# Side-chain swaps in a nanobody against a WYL domain protein

The nanobody covered a mixed surface on a WYL domain-containing protein from Photobacterium: an exposed strand, loops bearing positive charges, and a hydrophobic patch of tryptophan and proline. All structures and binding outcomes here were computed, not measured.

Target sequence: MYQDNFIDAIQHKKKIRLTFIAKENGTETTKICAPIDFGPKRISENQCNRYHLWDFDSDPRHHILSVLPERIVKMEVLTEKFSPEDFVAWPTNWFVKRDWGKYS

Starting nanobody: EVQLQASGGGLVQAGGSLRLSCAASGSISGVFNEAWYRQSPGKERELVAKSADGTTSYADSVKGRFTISNDAAKNTVDLQMNSLKPEDTAVYYCNALVDEDDDDSDTSSPVWGQGTQVTVSS

Structure prediction before any mutation:
Amino acid sequence: MYQDNFIDAIQHKKKIRLTFIAKENGTETTKICAPIDFGPKRISENQCNRYHLWDFDSDPRHHILSVLPERIVKMEVLTEKFSPEDFVAWPTNWFVKRDWGKYS
Amino acid sequence: EVQLQASGGGLVQAGGSLRLSCAASGSISGVFNEAWYRQSPGKERELVAKSADGTTSYADSVKGRFTISNDAAKNTVDLQMNSLKPEDTAVYYCNALVDEDDDDSDTSSPVWGQGTQVTVSS
Repeated sequence: MYQDNFIDAIQHKKKIRLTFIAKENGTETTKICAPIDFGPKRISENQCNRYHLWDFDSDPRHHILSVLPERIVKMEVLTEKFSPEDFVAWPTNWFVKRDWGKYS
Repeated sequence: EVQLQASGGGLVQAGGSLRLSCAASGSISGVFNEAWYRQSPGKERELVAKSADGTTSYADSVKGRFTISNDAAKNTVDLQMNSLKPEDTAVYYCNALVDEDDDDSDTSSPVWGQGTQVTVSS
């Protein structure tokens, strides 16, 4: 079960190496991410919970991944930390409580 | 690629009103977590108004004077600004999370607009 480790990584601002099956083509993809939330995607009619992560590896624009639990192959919590200040540039409305200062 | 553009700024006397508009360009399937920020010279950019999950909230300095709304037909997010004061003088920016999902992807992106200048004279 990845959920407890994911939430702990949010609280402690630890990066995640996430391996998942991409919905578009079924290929296995690995990304270095910051875990940011767990819950439904707010605009979607599908209310299934997803892991939401900031994708540091995306190009040309960093973006939010919203990955269904069944598509996760592996989740590794890394010792490297992230700073929310580096990427949170929108007003937040988190499902998971955290102490990120003004980015809570 | 989606871009946001803020418009509707200008010069107005204290006590006046302006309506700002934020339009998205490009192919989009949804816009959410809409917000307006402003930045005065020598100050940090500050959140003025936000709309998320059907709930709106406002900075204390603008409560009762500013209203955020959306127009789904025009695909815009608007900020109605009434009873303007000289301290409201700033460049105003809009921001939103955008889903560009014609291909049913699991991604969304934060997008900023270019700003629009509001100047309130005493």

Residues are numbered sequentially along each chain, not by an antibody scheme. Every swap was in the nanobody, and each mutant was compared with its parent, the best design so far. Swaps were kept only when a mutant became the new parent.

## Leu97 to Phe and Asp104 to Arg

Swapping Leu97 to Phe and Asp104 to Arg, both in CDR3, was predicted to impair binding. Leu97 had rested against target Ile64 and Trp90, while Asp104 formed a salt bridge with target Lys23. The mutant could not be docked reliably, so added bulk and charge reversal both remained suspects.

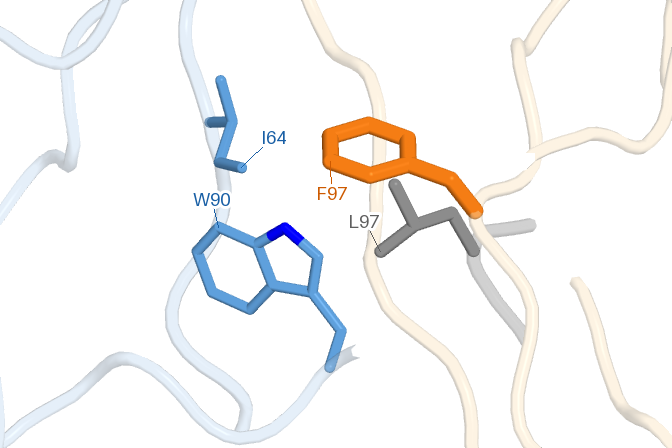
Leu97 to Phe beside target Ile64 and Trp90, with the old side chain gray, the new one orange and target residues blue. The close-ups each come from a single predicted structure, whose polar contacts are dashed; the description keeps to bonds found in a majority of the models.

## Gly30 to Ser

Changing Gly30 to Ser in CDR1 gave a better predicted binder and a new parent. Both residues only grazed target Ile43, and Leu97 lost contact with target Ile64, so contacts did not explain the gain. Serine, being less flexible, may have steadied the loop.

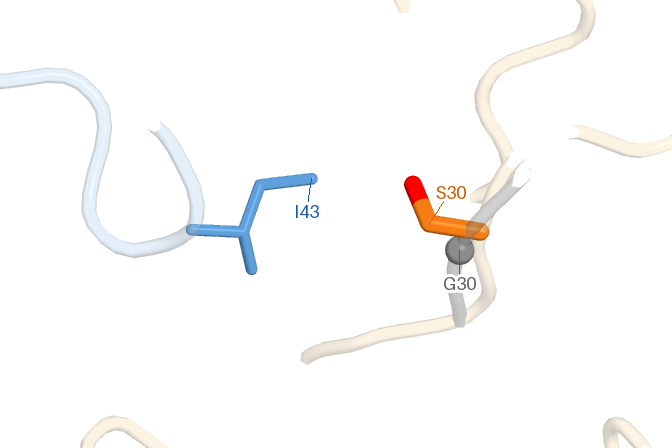
Gly30 to Ser near target Ile43.

## Asp103 to Thr and Ser108 to Ala

The CDR3 swaps Asp103 to Thr and Ser108 to Ala were predicted to weaken binding. Position 103 merely traded one glancing contact for another. Ala108 kept the backbone hydrogen bond to target Ile64 but, lacking a hydroxyl, lost the bond to target Lys41, a plausible cost.

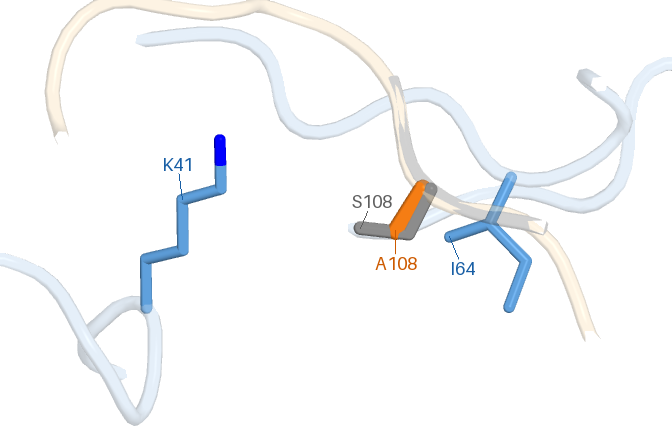
Ser108 to Ala with target Lys41 and Ile64.

## Asp53 to Leu

Swapping Asp53 to Leu in CDR2 left predicted binding about the same. Leucine gave up a salt bridge to target Arg42 but lay against target Pro40, Arg42 and Phe95. Nanobody Asp99 now paired with that arginine, perhaps compensating.

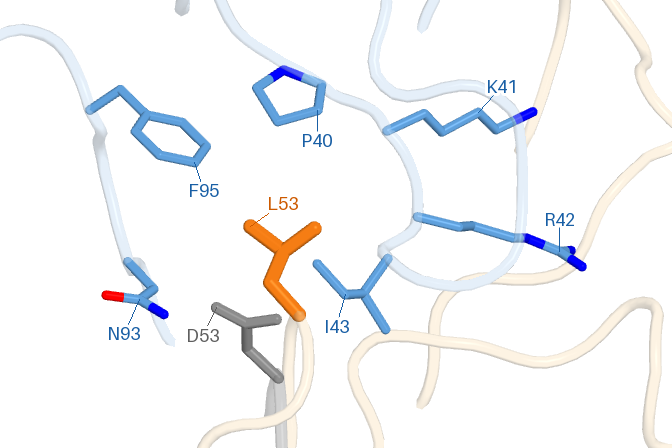
Asp53 to Leu among target Pro40, Arg42 and Phe95.

## Asn95 to Met and Leu97 to Tyr

With Asn95 to Met and Leu97 to Tyr, the mutant was a far poorer predicted binder. Both original CDR3 residues had touched target Trp90. Two larger side chains may have crowded it, although no dependable pose emerged to show this.

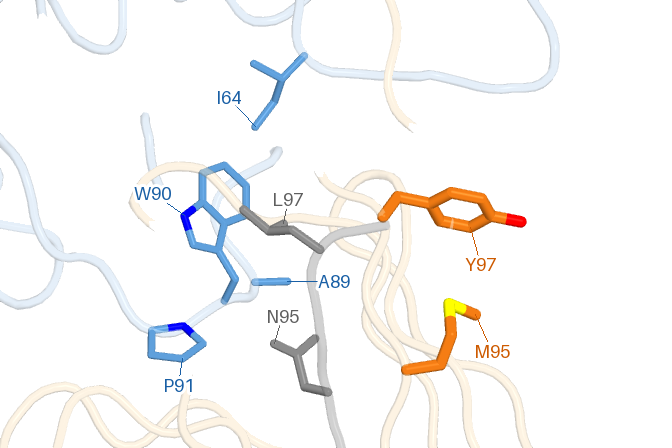
Asn95 to Met and Leu97 to Tyr near target Ile64, Trp90 and Pro91.

## Phe32 to Gly

Reducing Phe32 to Gly in CDR1 was predicted to impair binding. The ring had leaned on target Ile43, whereas glycine made no lasting contact, and framework Tyr37 left target Pro91. Removing the entire side chain may also have loosened the loop.

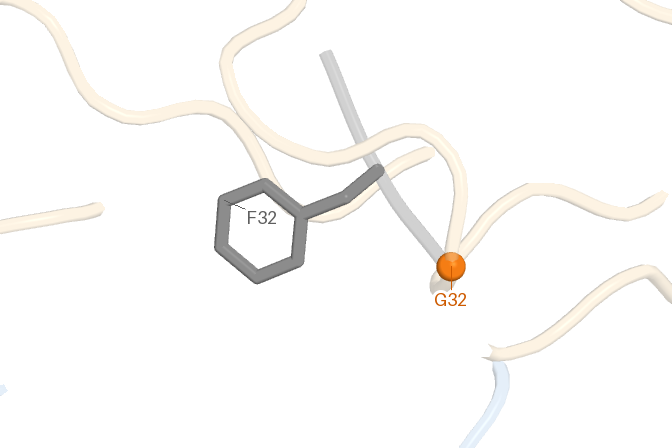
Phe32 to Gly, with the old binder laid onto the new pose and no target residue close enough to draw.

## Leu97 to Phe

Made alone, Leu97 to Phe yielded a poorer predicted binder. Phenylalanine kept target Trp90 and also reached Ile64, but nanobody Asn33 lost its hydrogen bond to the backbone of target Pro91, and Ser109 left target Arg61. The ring probably fitted only by displacing other parts of the interface.

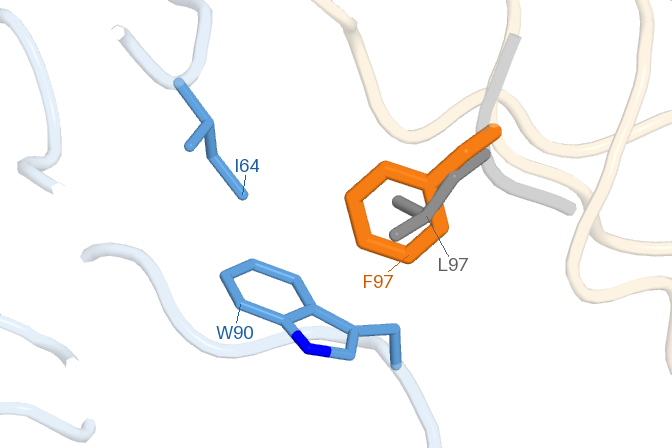
Leu97 to Phe with target Ile64 and Trp90.

## Glu100 to Thr and Ser108 to Leu

Together, Glu100 to Thr and Ser108 to Leu were predicted to weaken binding greatly. These CDR3 swaps removed the charge that paired with target Arg61 and the hydroxyl that bonded to target Lys41. The pose became too uncertain to assign blame.

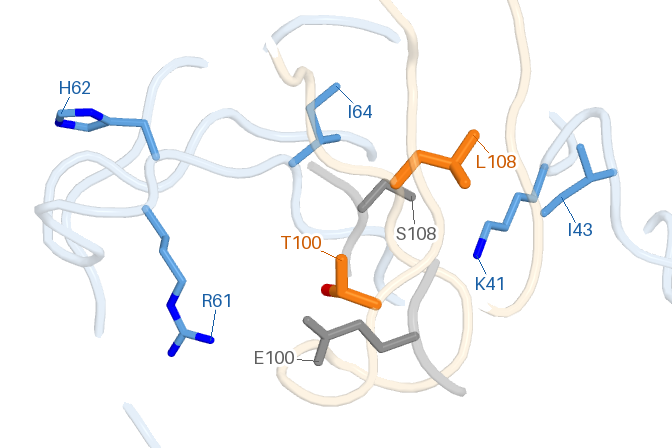
Glu100 to Thr and Ser108 to Leu near target Lys41, Arg61 and Ile64.

## Asn95 to His and Glu100 to Pro

Combining Asn95 to His with Glu100 to Pro made a poorer predicted binder. Histidine still met target Trp90, but proline lost the salt bridge to target Arg61 and found no replacement. Proline also restricts the backbone, which may have mattered as much as the charge.

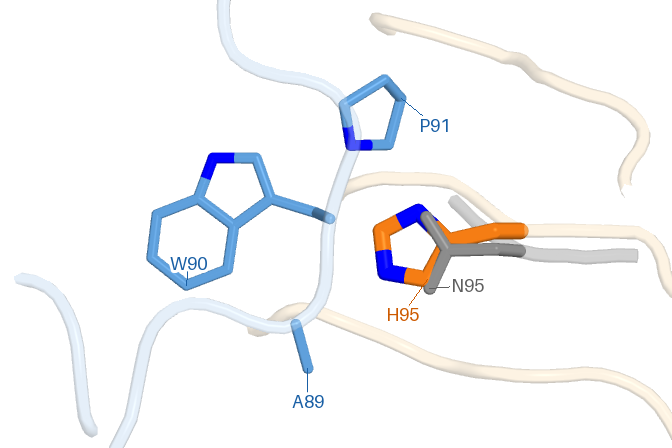
Asn95 to His beside target Ala89, Trp90 and Pro91.

## Ser105 to Val

Changing Ser105 to Val in CDR3 was predicted to improve binding, and this mutant became the parent. A backbone hydrogen bond to target Lys41 gave way to a light touch on target Ser66. Elsewhere, Asp53 bonded to target Asn93 and Asp99 met target Ile43. Valine's branched side chain may have helped by reshaping the loop.

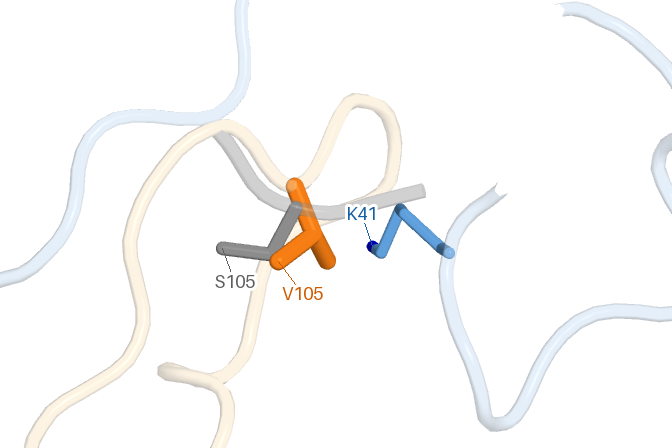
Ser105 to Val near target Lys41.

## Asn95 to Leu and Asp106 to Ser

The pair Asn95 to Leu and Asp106 to Ser was predicted to strengthen binding and was carried forward. Where asparagine had only skimmed the hydrophobic patch, leucine settled against target Ala89. Ser106 kept the backbone bond to target Ser66 and added hydrogen bonds to target Lys41 and Arg50. Either nonpolar packing or the compact hydroxyl could have been responsible.

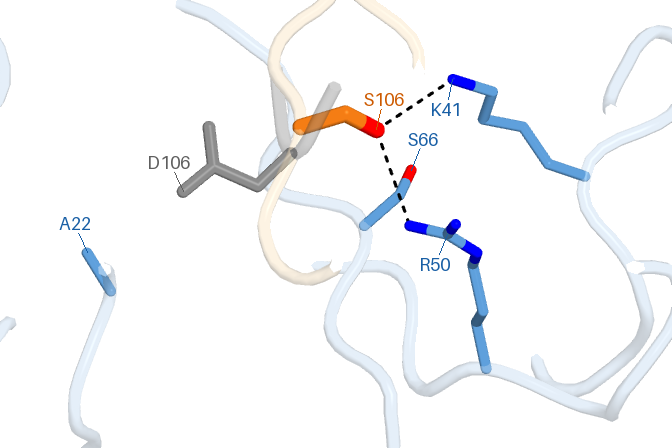
Asp106 to Ser with target Lys41, Arg50 and Ser66.

## Ser29 to Phe and Val31 to Leu

In CDR1, Ser29 to Phe and Val31 to Leu produced a better predicted binder, the next parent. Ser29 had made no stable contact, whereas phenylalanine covered target Ile43 and Ser44. Position 31 remained marginal. Burying the hydrophobic isoleucine was a likely benefit, though neither swap was tested alone.

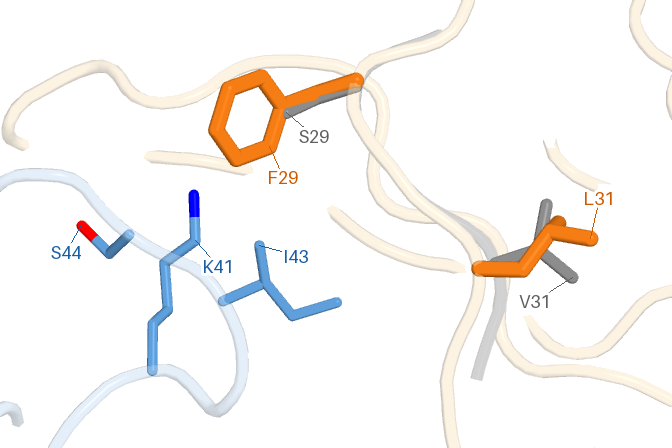
Ser29 to Phe and Val31 to Leu near target Ile43 and Ser44.

## Ala52 to Leu and Thr107 to Ile

Swapping Ala52 to Leu in CDR2 and Thr107 to Ile in CDR3 was predicted to improve binding, and both were kept. Leucine retained target Asn93 and extended to Pro91, while isoleucine, like threonine, lay against target His63. Nanobody Asn33 gained hydrogen bonds to target Pro91 and Asn93. Closer packing apparently outweighed the loss of Glu100's salt bridge to target Arg61.

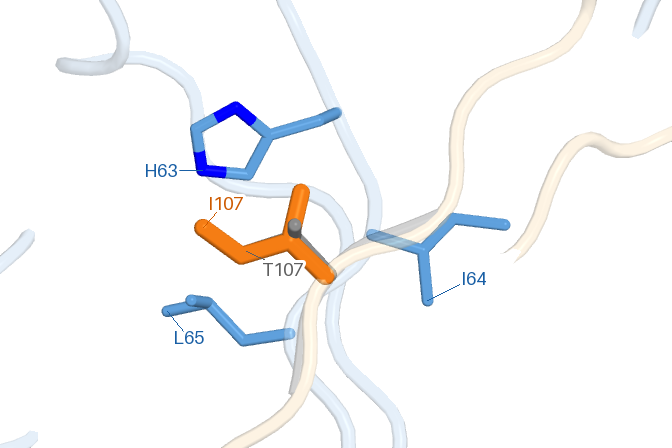
Thr107 to Ile beside target His63, Ile64 and Leu65.

## Asp99 to Phe and Asp102 to Arg

The CDR3 swaps Asp99 to Phe and Asp102 to Arg were predicted to impair binding. Both aspartates had paired with target Lys41, and Asp102 also hydrogen-bonded to target Ser44 and the Glu45 backbone. Phe99 reached target Ile43, but Arg102 only brushed target Lys41 and Arg50. Replacing two negative charges and adding a positive one probably suited this basic region poorly.

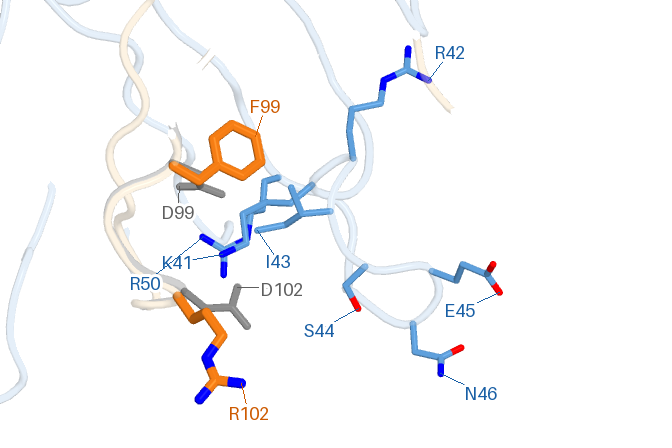
Asp99 to Phe and Asp102 to Arg near target Lys41, Ile43, Ser44 and Arg50.

## Phe32 to Ser and Asp101 to Glu

Phe32 to Ser with Asp101 to Glu made little difference to predicted binding. Position 32 left target Arg42, and position 101 lost its backbone bond to target Lys41. New contacts elsewhere, including Asn33 against target Trp90, may have offset these losses.

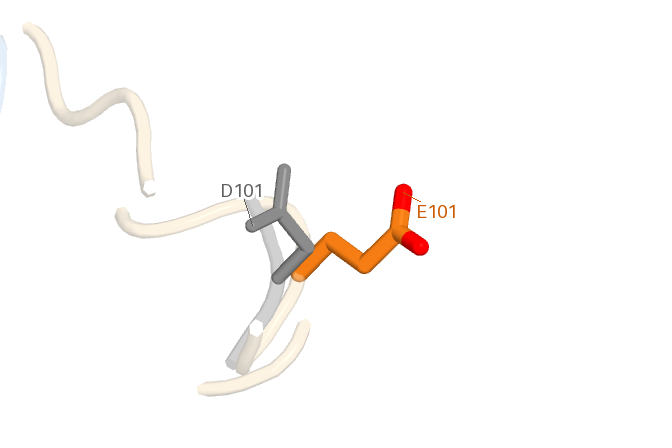
Asp101 to Glu, with no target residue close enough to draw.

## Phe32 to Tyr

Predicted binding was essentially unchanged by Phe32 to Tyr. Both rings lay against target Arg42, and the added hydroxyl found no evident partner.

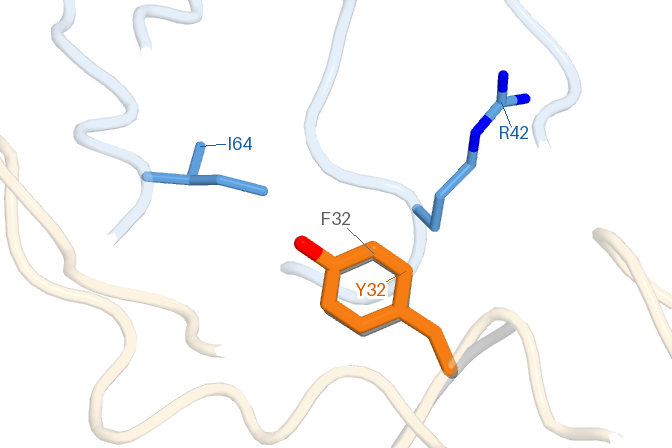
Phe32 to Tyr with target Arg42 and Ile64.

## Phe32 to Ile

Swapping Phe32 to Ile gave a comparable predicted binder. Contact shifted from target Arg42 to Ile43, suggesting that this position did not require an aromatic ring.

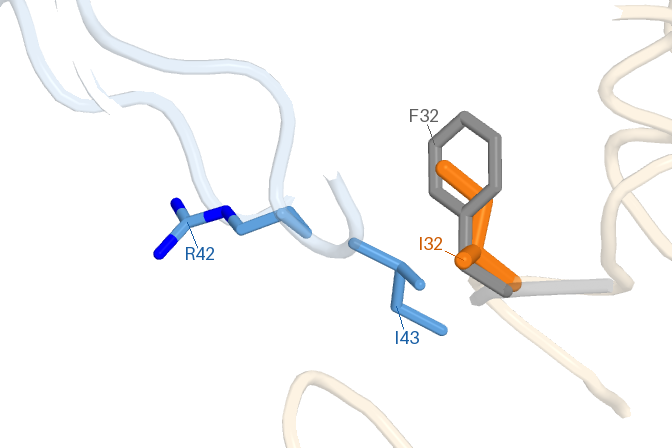
Phe32 to Ile with target Arg42 and Ile43.

## Leu95 to Phe and Pro110 to Ile

Changing Leu95 to Phe and Pro110 to Ile in CDR3 was predicted to weaken binding. Phe95 added target Pro91 to its Trp90 contact, and Ile110 met target Trp54 and Trp90 as proline had. However, Ala35 left target Pro91 and Asn33 lost its bond to target Asn93. Extra bulk or the loss of proline's rigidity may have disturbed the fit.

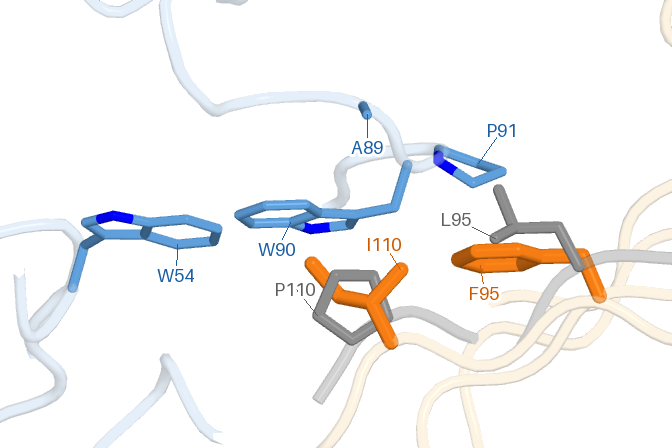
Leu95 to Phe and Pro110 to Ile near target Trp54, Trp90 and Pro91.

## Asp102 to Gln

Swapping Asp102 to Gln left predicted binding roughly level. Glutamine lost the salt bridge to target Lys41 but stayed against target Ser44 and hydrogen-bonded to the Ile43 backbone. A neutral polar residue seemed sufficient here.

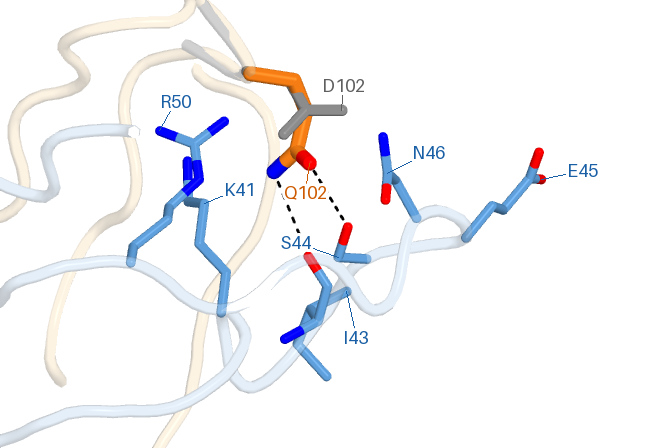
Asp102 to Gln near target Lys41, Ile43 and Ser44.

## The resulting design

The best design carried Phe29, Ser30, Leu31, Leu52, Leu95, Val105, Ser106 and Ile107. It was a far better predicted binder than the starting nanobody, with a confidently modelled interface.

Final nanobody: EVQLQASGGGLVQAGGSLRLSCAASGSIFSLFNEAWYRQSPGKERELVAKSLDGTTSYADSVKGRFTISNDAAKNTVDLQMNSLKPEDTAVYYCLALVDEDDDDVSISSPVWGQGTQVTVSS

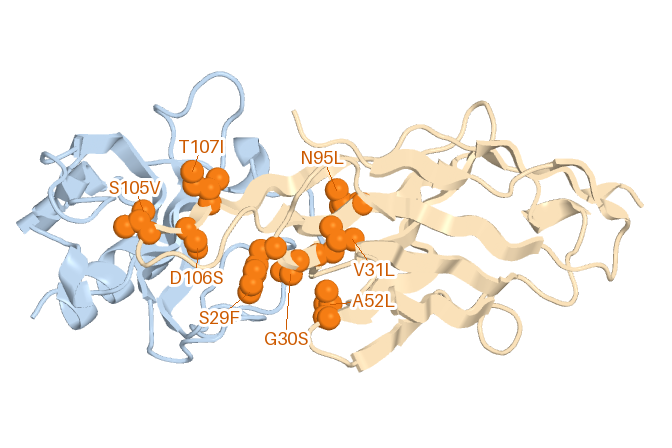
The final complex, with the target pale blue, the nanobody pale orange and side chains differing from the start as orange spheres.

## What the predictions favored

At the target's Trp54, Trp90 and Pro91 patch, the predictions favored moderately sized nonpolar side chains: nanobody Leu52, Leu95, Leu97 and Pro110. Every mutant with an aromatic ring at 95 or 97 fared worse, though only Phe97 was tested alone.

Along the target's strand, the favored design made backbone bonds from Ser106 and Ser108 to target Ser66 and Ile64. Nonpolar residues lay alongside, with Ile107 against target His63 and Val105 among target Phe20, Ala22, Val67 and Arg71.

The target's basic residues were met by acidic or small polar partners: Asp99, Asp102 and Ser106 at Lys41, Asp53 at Arg42, and Asp104 at Arg71. The charge at 53 or 102 was individually dispensable, while nanobody Phe29 supplied hydrophobic cover for target Ile43.

The predictions argued against glycine at the otherwise tolerant position 32. More tentatively, because these swaps came in pairs, they also disfavored replacing Glu100 or Ser108, or introducing arginine into the acidic stretch of CDR3.